The target is a bacterial NadR/Ttd14 AAA domain-containing protein. Its binding site combines several helices with neighboring loops, and the binder is a 66-residue minibinder with three helices.

Target sequence: MNPQSDNFFILTGGPGSGKTTLLSHLAGMGYHCMPEAGRAVIRQQERLGGAALPWNDKNAFARCMYEHDMAAYRRACAMTGLVFFDRGMIDVIAYLQLEQLPVPKCLQAAASRCRYHKTAFILPPWPQIYRNDHERRQDPPTAIATYKAMMKTYAQYGYTLVQVPCLPVAQRAAFILNEIAFRQTQEG

Starting binder sequence: DREFNRAMERIFRRLEREFGEDEPLDNFWDLQAIFRAFRERNRGMSAEDAEEEMYEEARDFMRRAQ

Predicted complex (target, then binder):
């Protein structure tokens, strides 16, 4: 019997990657999609007048994000079939590392214990922003650094990132679903 | 530090008014990366001097992401 967490696939990405459009497309196809923690925490804290915001207390913000992701992980365990995560606990760790903040031991333990499928998908930075009627020769250094930092963090936690090609959204979804189907045949 | 945090919040509010309430949140990770890189390039610049330029970089990104 394969655990339900074998169906948990993270989508992550750099700037301007089209991740939101892709997740909306997958949800429209009927797949379970778990929302991105950062946006959810910011909205909640603003409603409550809380201090756990990236422009106020980044450590508290990160703590709220990983609590959100832990709750989403638990909800997904009660589901059947594929579950797509719009980022996950690994992204919270990457955020802290990029902000040069300590990663709490409890988050490290949660990320090691609560596993997503070992294959995660990454959308490359700047896929459609740099249209080449007048080609821009490079992504901004920040987008490249963020992308590389995410790749490093995912590797540190034992994940393999598969790059999603720069294609129309339906073809991106098909690429992801085909990659998943191939791997489930191999794991089977 | 505190001054840059207030500047960042003001920039998010400006972007909300210009692009729509959820639009800067949809781009939160990208905007954070832009602000981080700006501050690294401009160590020593006051938050008051930095705010308008950080806003302009964020706005230009948001326009391209549309």
């Amino acid at each position: 019997m394969n655990p339900q967490s074998d169906n948990f696939f993270i989508l992550t990405g750099g700037p301007g990657s089209g991740k939101t459009t892709l997740l909306s497309h997958l949800a429209g196809m009927g797949y379970h999609c778990m929302p991105e923690a950062g946006r959810a925490v910011i909205r909640q804290q603003e409603r409550l007048g809380g201090a756990a915001l990236p422009w106020n207390d980044k450590n508290a913000f990160a703590r709220c994000m990983y609590e959100h992701d832990m709750a989403a992980y638990r909800r997904a365990c009660a589901m059947t079939g594929l579950v797509f995560f719009d980022r996950g606990m690994i992204d919270v760790i990457a955020y802290l590392q990029l902000e040069q903040l300590p990663v709490p031991k409890c988050l490290q333990a949660a990320a090691s214990r609560c596993r997503y499928h070992k294959t995660a998908f990454i959308l490359p930075p700047w896929p459609q922003i740099y249209r080449n009627d007048h080609e821009r020769r490079q992504d901004p250094p920040t987008a490249i650094a963020t992308y590389k930092a995410m790749m490093k963090t995912y590797a540190q936690y034992g994940y393999t990132l598969v790059q999603v090609p720069c294609l129309p959204v339906a073809q991106r979804a098909a690429f992801i679903l085909n990659e998943i189907a191939f791997r489930q045949t191999q794991e089977g | 530090d505190r001054e840059f945090n207030r500047a960042m919040e003001r920039i998010f509010r400006r972007l909300e008014r210009e692009f729509g309430e959820d639009e800067p949140l949809d781009n939160f990770w990208d905007l954070q990366a832009i602000f981080r890189a700006f501050r690294e390039r401009n160590r020593g610049m006051s938050a008051e001097d930095a705010e308008e330029e950080m806003y302009e970089e964020a706005r230009d990104f948001m326009r391209r992401a549309q």

On the target, the site includes a loop at P15 and G16, a helix carrying R39, I42, R43 and E46, a loop bearing P54 and W55, and a helix carrying D91, Y95 and E99. All structures and outcomes here are computed predictions, with no experimental test behind them. Each mutant is compared with the parent sequence, the best design up to that point.

What happens with F12A+R36H+A37K+F61Y, which alters all three binder helices? Predicted binding is sharply reduced, and the mutant cannot be placed reliably. In the parent sequence, binder F12 rests against target W55, R36 pairs with target E99, and A37 and F61 meet target T142 and W126. Losing an aromatic contact or a salt bridge could be costly, but no single mutation can be blamed.

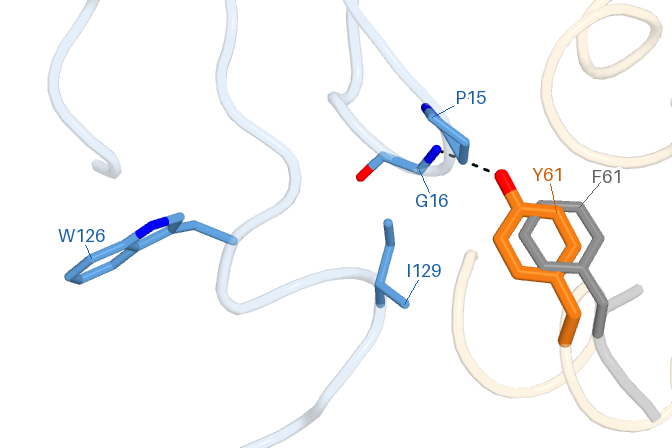
Binder F61Y near target P15, G16, W126 and I129, with the old side chain gray, the new one orange and target residues blue. The close-ups each come from a single predicted structure, whose polar contacts are dashed; a bond that most other predictions lack is treated as absent in the text.

How does D26E+D30H fare in helix 2? Predicted binding is essentially unchanged, so the parent sequence stays. Binder position 26 trades a salt bridge with target R39 for a hydrogen bond to T20. Position 30 gives up its hydrogen bond to the target G16 backbone, keeps P15, and reaches T142 and A143. The gains may offset the losses.

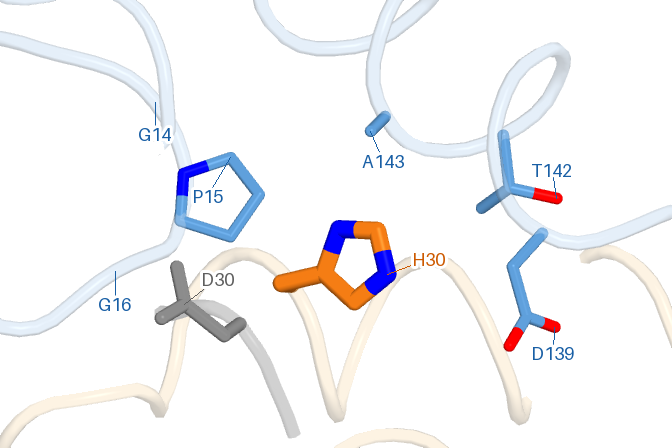
Binder D30H near target P15, G16, T142 and A143.

What does E9V do in helix 1? It greatly reduces predicted binding. Valine still touches target W55, as glutamate does, so the local contact offers no explanation. Elsewhere, binder D30 loses its hydrogen bond to target G16, although binder E16 also escapes the like charge of target E46. Valine branches close to the backbone and may unsettle the helix.

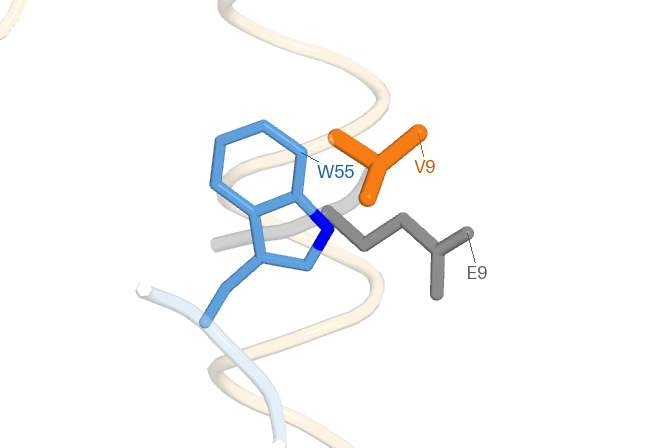
Binder E9V beside target W55.

And N5D+F12Y, in the same helix? Predicted binding is improved, and this mutant becomes the parent sequence. Both binder positions stay against target W55, while D5 adds a salt bridge with target K58. Aspartate supplies a negative charge in nearly the shape of asparagine, a plausible source of the gain, though the tyrosine may also contribute.

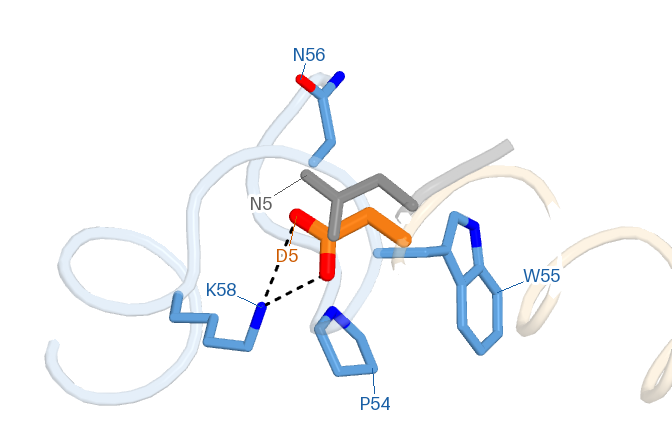
Binder N5D near target P54, W55, N56 and K58.

What comes of lengthening that side chain with D5E? The result is reduced predicted binding. Binder E5 keeps the contact with target W55 but loses the salt bridge to K58. Because the charge is the same, geometry is the likely cause: one extra methylene group can carry a carboxylate away from its partner.

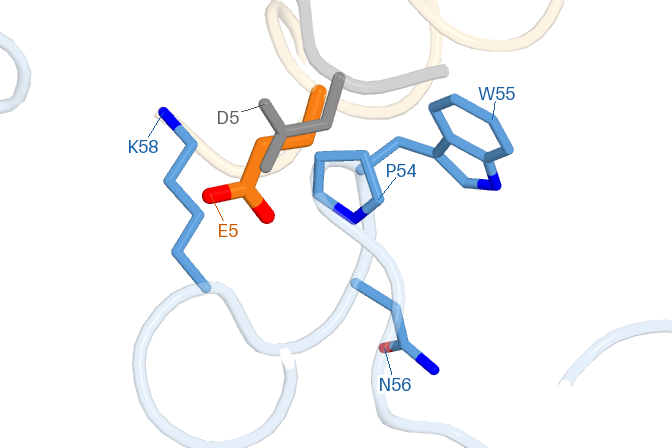
Binder D5E near target P54, W55, N56 and K58.

How about E9K+F28I, across helices 1 and 2? Predicted binding is reduced. Binder K9 stays on target W55. The ring of binder F28 spans target I42, P54 and F61, whereas the smaller isoleucine meets G38 and I42. Binder Q32 picks up target P54, but a polar glutamine may be a poor substitute on this hydrophobic patch.

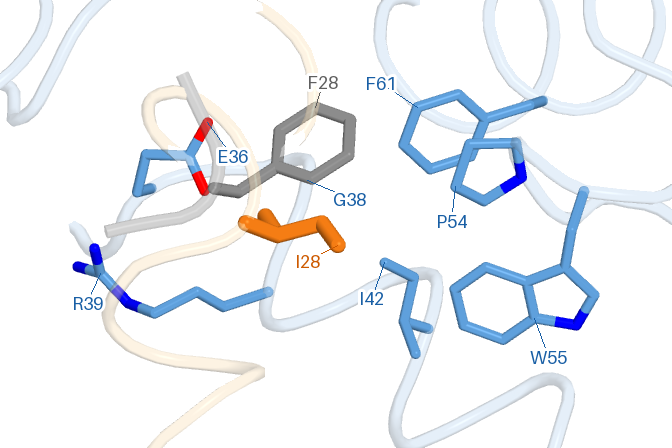
Binder F28I near target G38, I42, P54 and F61.

Where does Y12R+E21D+W29Q+D30S lead? To greatly reduced predicted binding, with no dependable bound arrangement. In the parent sequence, binder W29 in helix 2 hydrogen bonds to target E36 and lies against R87, D91 and Y95, a surface glutamine is unlikely to cover. However, the mutant also replaces binder Y12 at target W55, D30 at the P15 loop and the peripheral E21, so the causes cannot be separated.

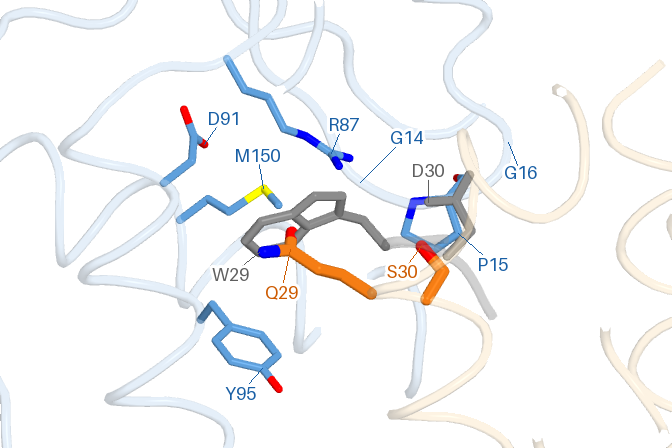
Binder W29Q+D30S near target P15, G16, R87, D91 and Y95.

What if helix 1 takes a small polar residue, with E9S? This reduces predicted binding. Serine still contacts target W55, while binder F61 loses its contact with target G16. Taken with valine, this suggests that merely touching W55 is not enough, and that position 9 may prefer a longer side chain better suited to a helix.

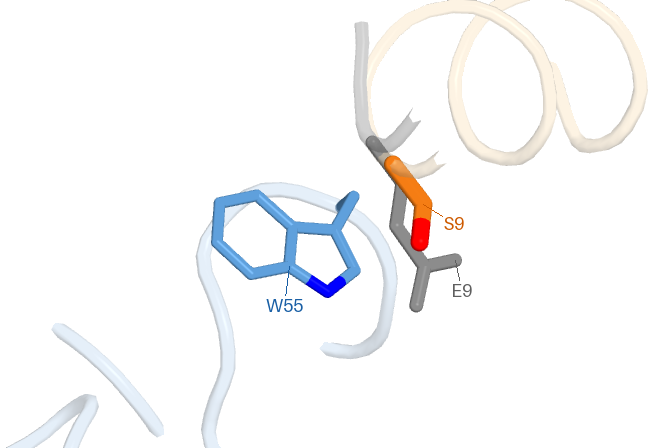
Binder E9S beside target W55.

How does the design respond to D22E+F61N, in helices 2 and 3? Its predicted binding is reduced. Binder E22 keeps the salt bridge with target R43 and adds one with target R39, and the binder's own R39 pairs with target E99 while nearing the like charge of K58. Meanwhile, binder N61 loses the phenylalanine's contacts with target G16 and I129, which may outweigh the new charge pairs.

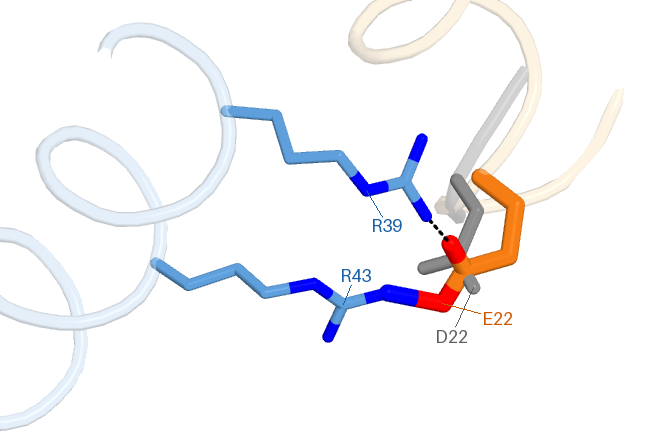
Binder D22E beside target R39 and R43.

What follows from L25F+R36H in helix 2? Predicted binding is reduced. At binder position 25, phenylalanine keeps target R39 and I42 but exchanges R43 for W55. Binder H36 only grazes target L98 and lacks arginine's salt bridge to E99. Histidine is shorter and mostly neutral, making it a reasonable suspect, although the two mutations are not tested apart.

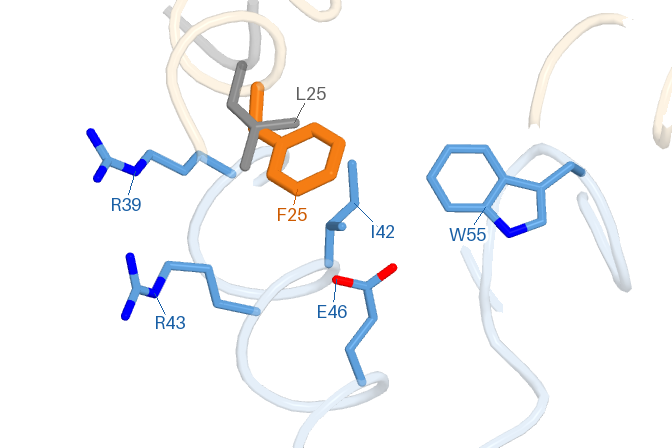
Binder L25F near target R39, I42, R43 and W55.

What about D5W+E21Q+W29K+R64Q, spread over all three helices? Predicted binding is severely reduced, and the model finds no convincing placement. Binder E21 and R64 make only marginal contacts in the parent sequence, whereas D5 pairs with target K58 and W29 covers target R87, D91 and Y95. Those two replacements seem the likelier causes. Lysine could complement nearby acids, but it lacks tryptophan's broad, flat face.

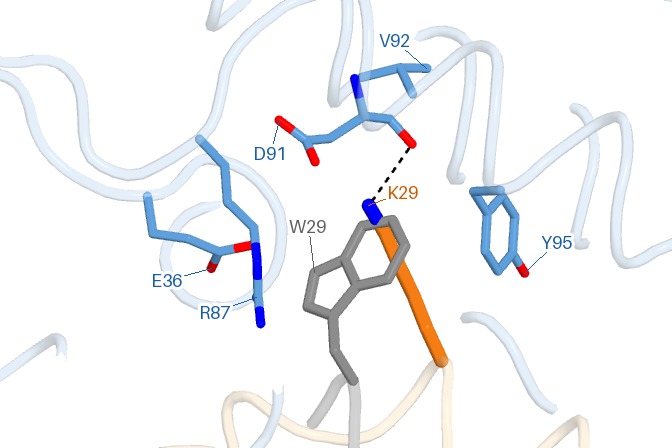
Binder W29K near target E36, R87, D91 and Y95.

What does reversing a charge in helix 2 with R36E bring? A large reduction in predicted binding. The binder's arginine lies along target L98 and forms a salt bridge with E99. Glutamate loses both and puts a negative charge beside E99, which a new hydrogen bond to target Q100 apparently cannot offset. This single mutation argues for a positive charge here.

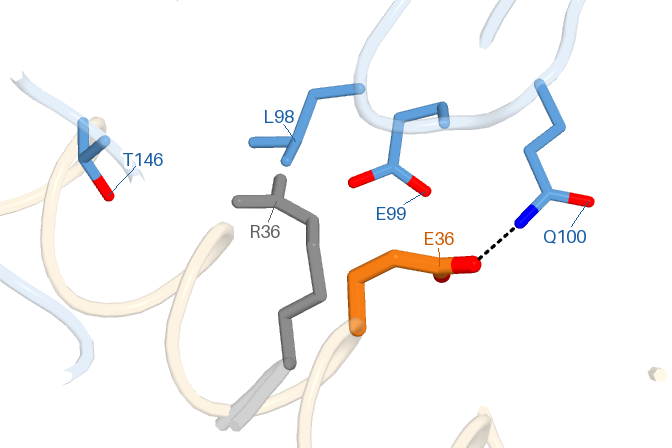
Binder R36E near target L98, E99 and Q100.

How does D22S+R41P+E57Q+R64S compare? Predicted binding is reduced. In helix 2, binder S22 loses the salt bridge to target R43, and P41 loses arginine's contacts with target D139 and the R137 backbone. Proline may also distort the helix. In helix 3, binder Q57 gains a hydrogen bond to that backbone and position 64 stays marginal, so the helix 2 losses plausibly dominate.

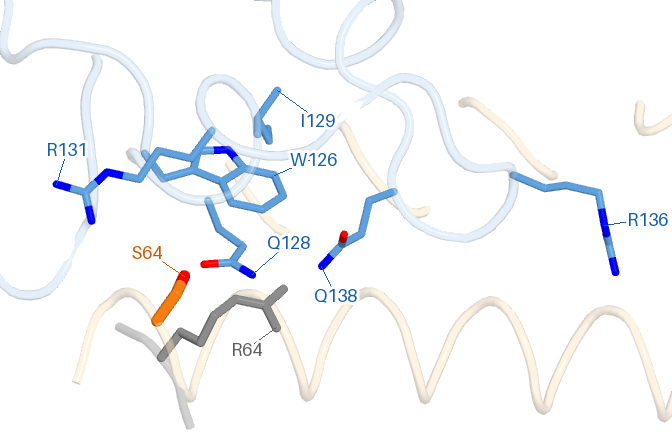
Binder R64S near target W126, I129, R131, R136 and Q138.

What is the effect of W29Y+R41I, both in helix 2? The pair reduces predicted binding. Binder Y29 keeps target R87, D91 and Y95 and adds M150, but lacks tryptophan's hydrogen bond to target E36. Binder positions 41 and 30 also lose their hydrogen bonds to the target backbone at R137 and G16. Preserving aromatic contact may not compensate for these polar losses.

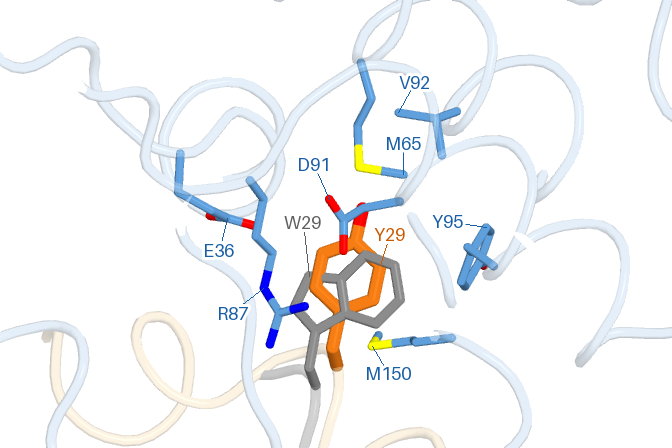
Binder W29Y near target E36, R87, D91, Y95 and M150.

And D26M, a nonpolar residue in the same helix? Predicted binding is strongly reduced. The salt bridge to target R39 gives way to a hydrogen bond from the binder backbone, and the binder shifts. New contacts appear, but binder L25 leaves target I42 and binder D30 loses its bond to target G16. The earlier glutamate mutant tolerates losing that bridge while bonding to target T20, so a polar side-chain anchor may be what matters.

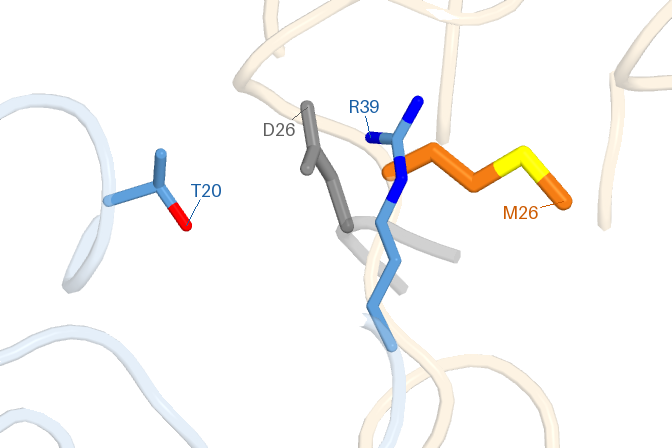
Binder D26M near target T20 and R39.

What does A65L do near the end of helix 3? It improves predicted binding and is carried into the parent sequence. The binder's alanine has no consistent contact, whereas leucine reaches target P15. A larger nonpolar side chain against the proline ring probably explains the gain, even though binder F61 gives up target G16.

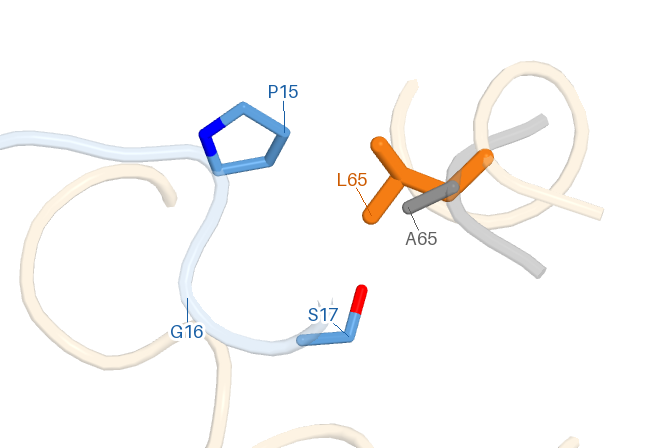
Binder A65L near target P15, G16 and S17.

How does M8F+E9K+F28I+Q32M turn out, in helices 1 and 2? Predicted binding is improved, and all four mutations are kept. Binder F8 and K9 maintain the contacts with target W55. Binder I28 retains only target I42, but M32, replacing a glutamine that merely brushes target E99, takes over target P54, F61 and Y95. Binder W29 also gains contact with target M65. Since E9K+F28I alone reduces predicted binding in an earlier parent sequence, context seems decisive: flexible, nonpolar methionine may fill the space the ring vacates, though F8 and the inherited L65 could also matter.

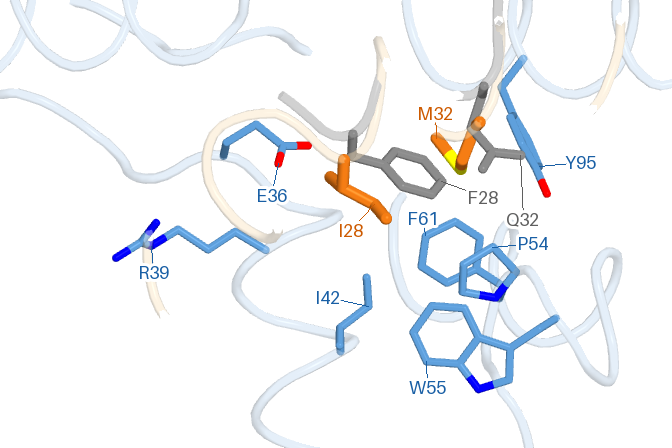
Binder F28I+Q32M near target I42, P54, F61 and Y95.

This mutant is the best design overall. It carries N5D+M8F+E9K+F12Y+F28I+Q32M+A65L, its interface is modelled with confidence, and its predicted binding is greatly improved over the start.

Final binder sequence: DREFDRAFKRIYRRLEREFGEDEPLDNIWDLMAIFRAFRERNRGMSAEDAEEEMYEEARDFMRRLQ

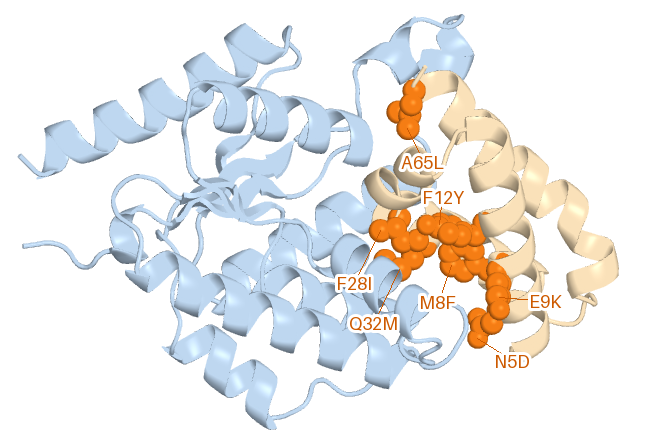
The final complex, with the target pale blue, the binder pale orange and side chains that differ from the start as orange spheres.

So what does this target want from a binder? In helix 1, the predictions favor side chains gathered around target W55, with aromatics at 8 and 12 in the best design and a long residue, glutamate or lysine, at 9. Aspartate at 5 appears well sized to pair with target K58.

Helix 2 carries most of the modelled interface. The predictions favor tryptophan at 29 against target E36, R87, D91 and Y95, and nonpolar residues at 25, 28 and 32 that together cover target I42, P54 and F61. Around these, binder acids at 22 and 26 meet target R39 and R43, aspartate at 30 bonds to the target G16 backbone, and arginine at 36 pairs with target E99. In helix 3, phenylalanine at 61 and leucine at 65 cover target P15.

The predictions disfavor glutamate at binder positions 5 and 36, valine or serine at 9, and methionine at 26. Less directly, the combined mutants warn against replacing binder W29, or shrinking position 28 without a nonpolar neighbor to cover the surface it leaves.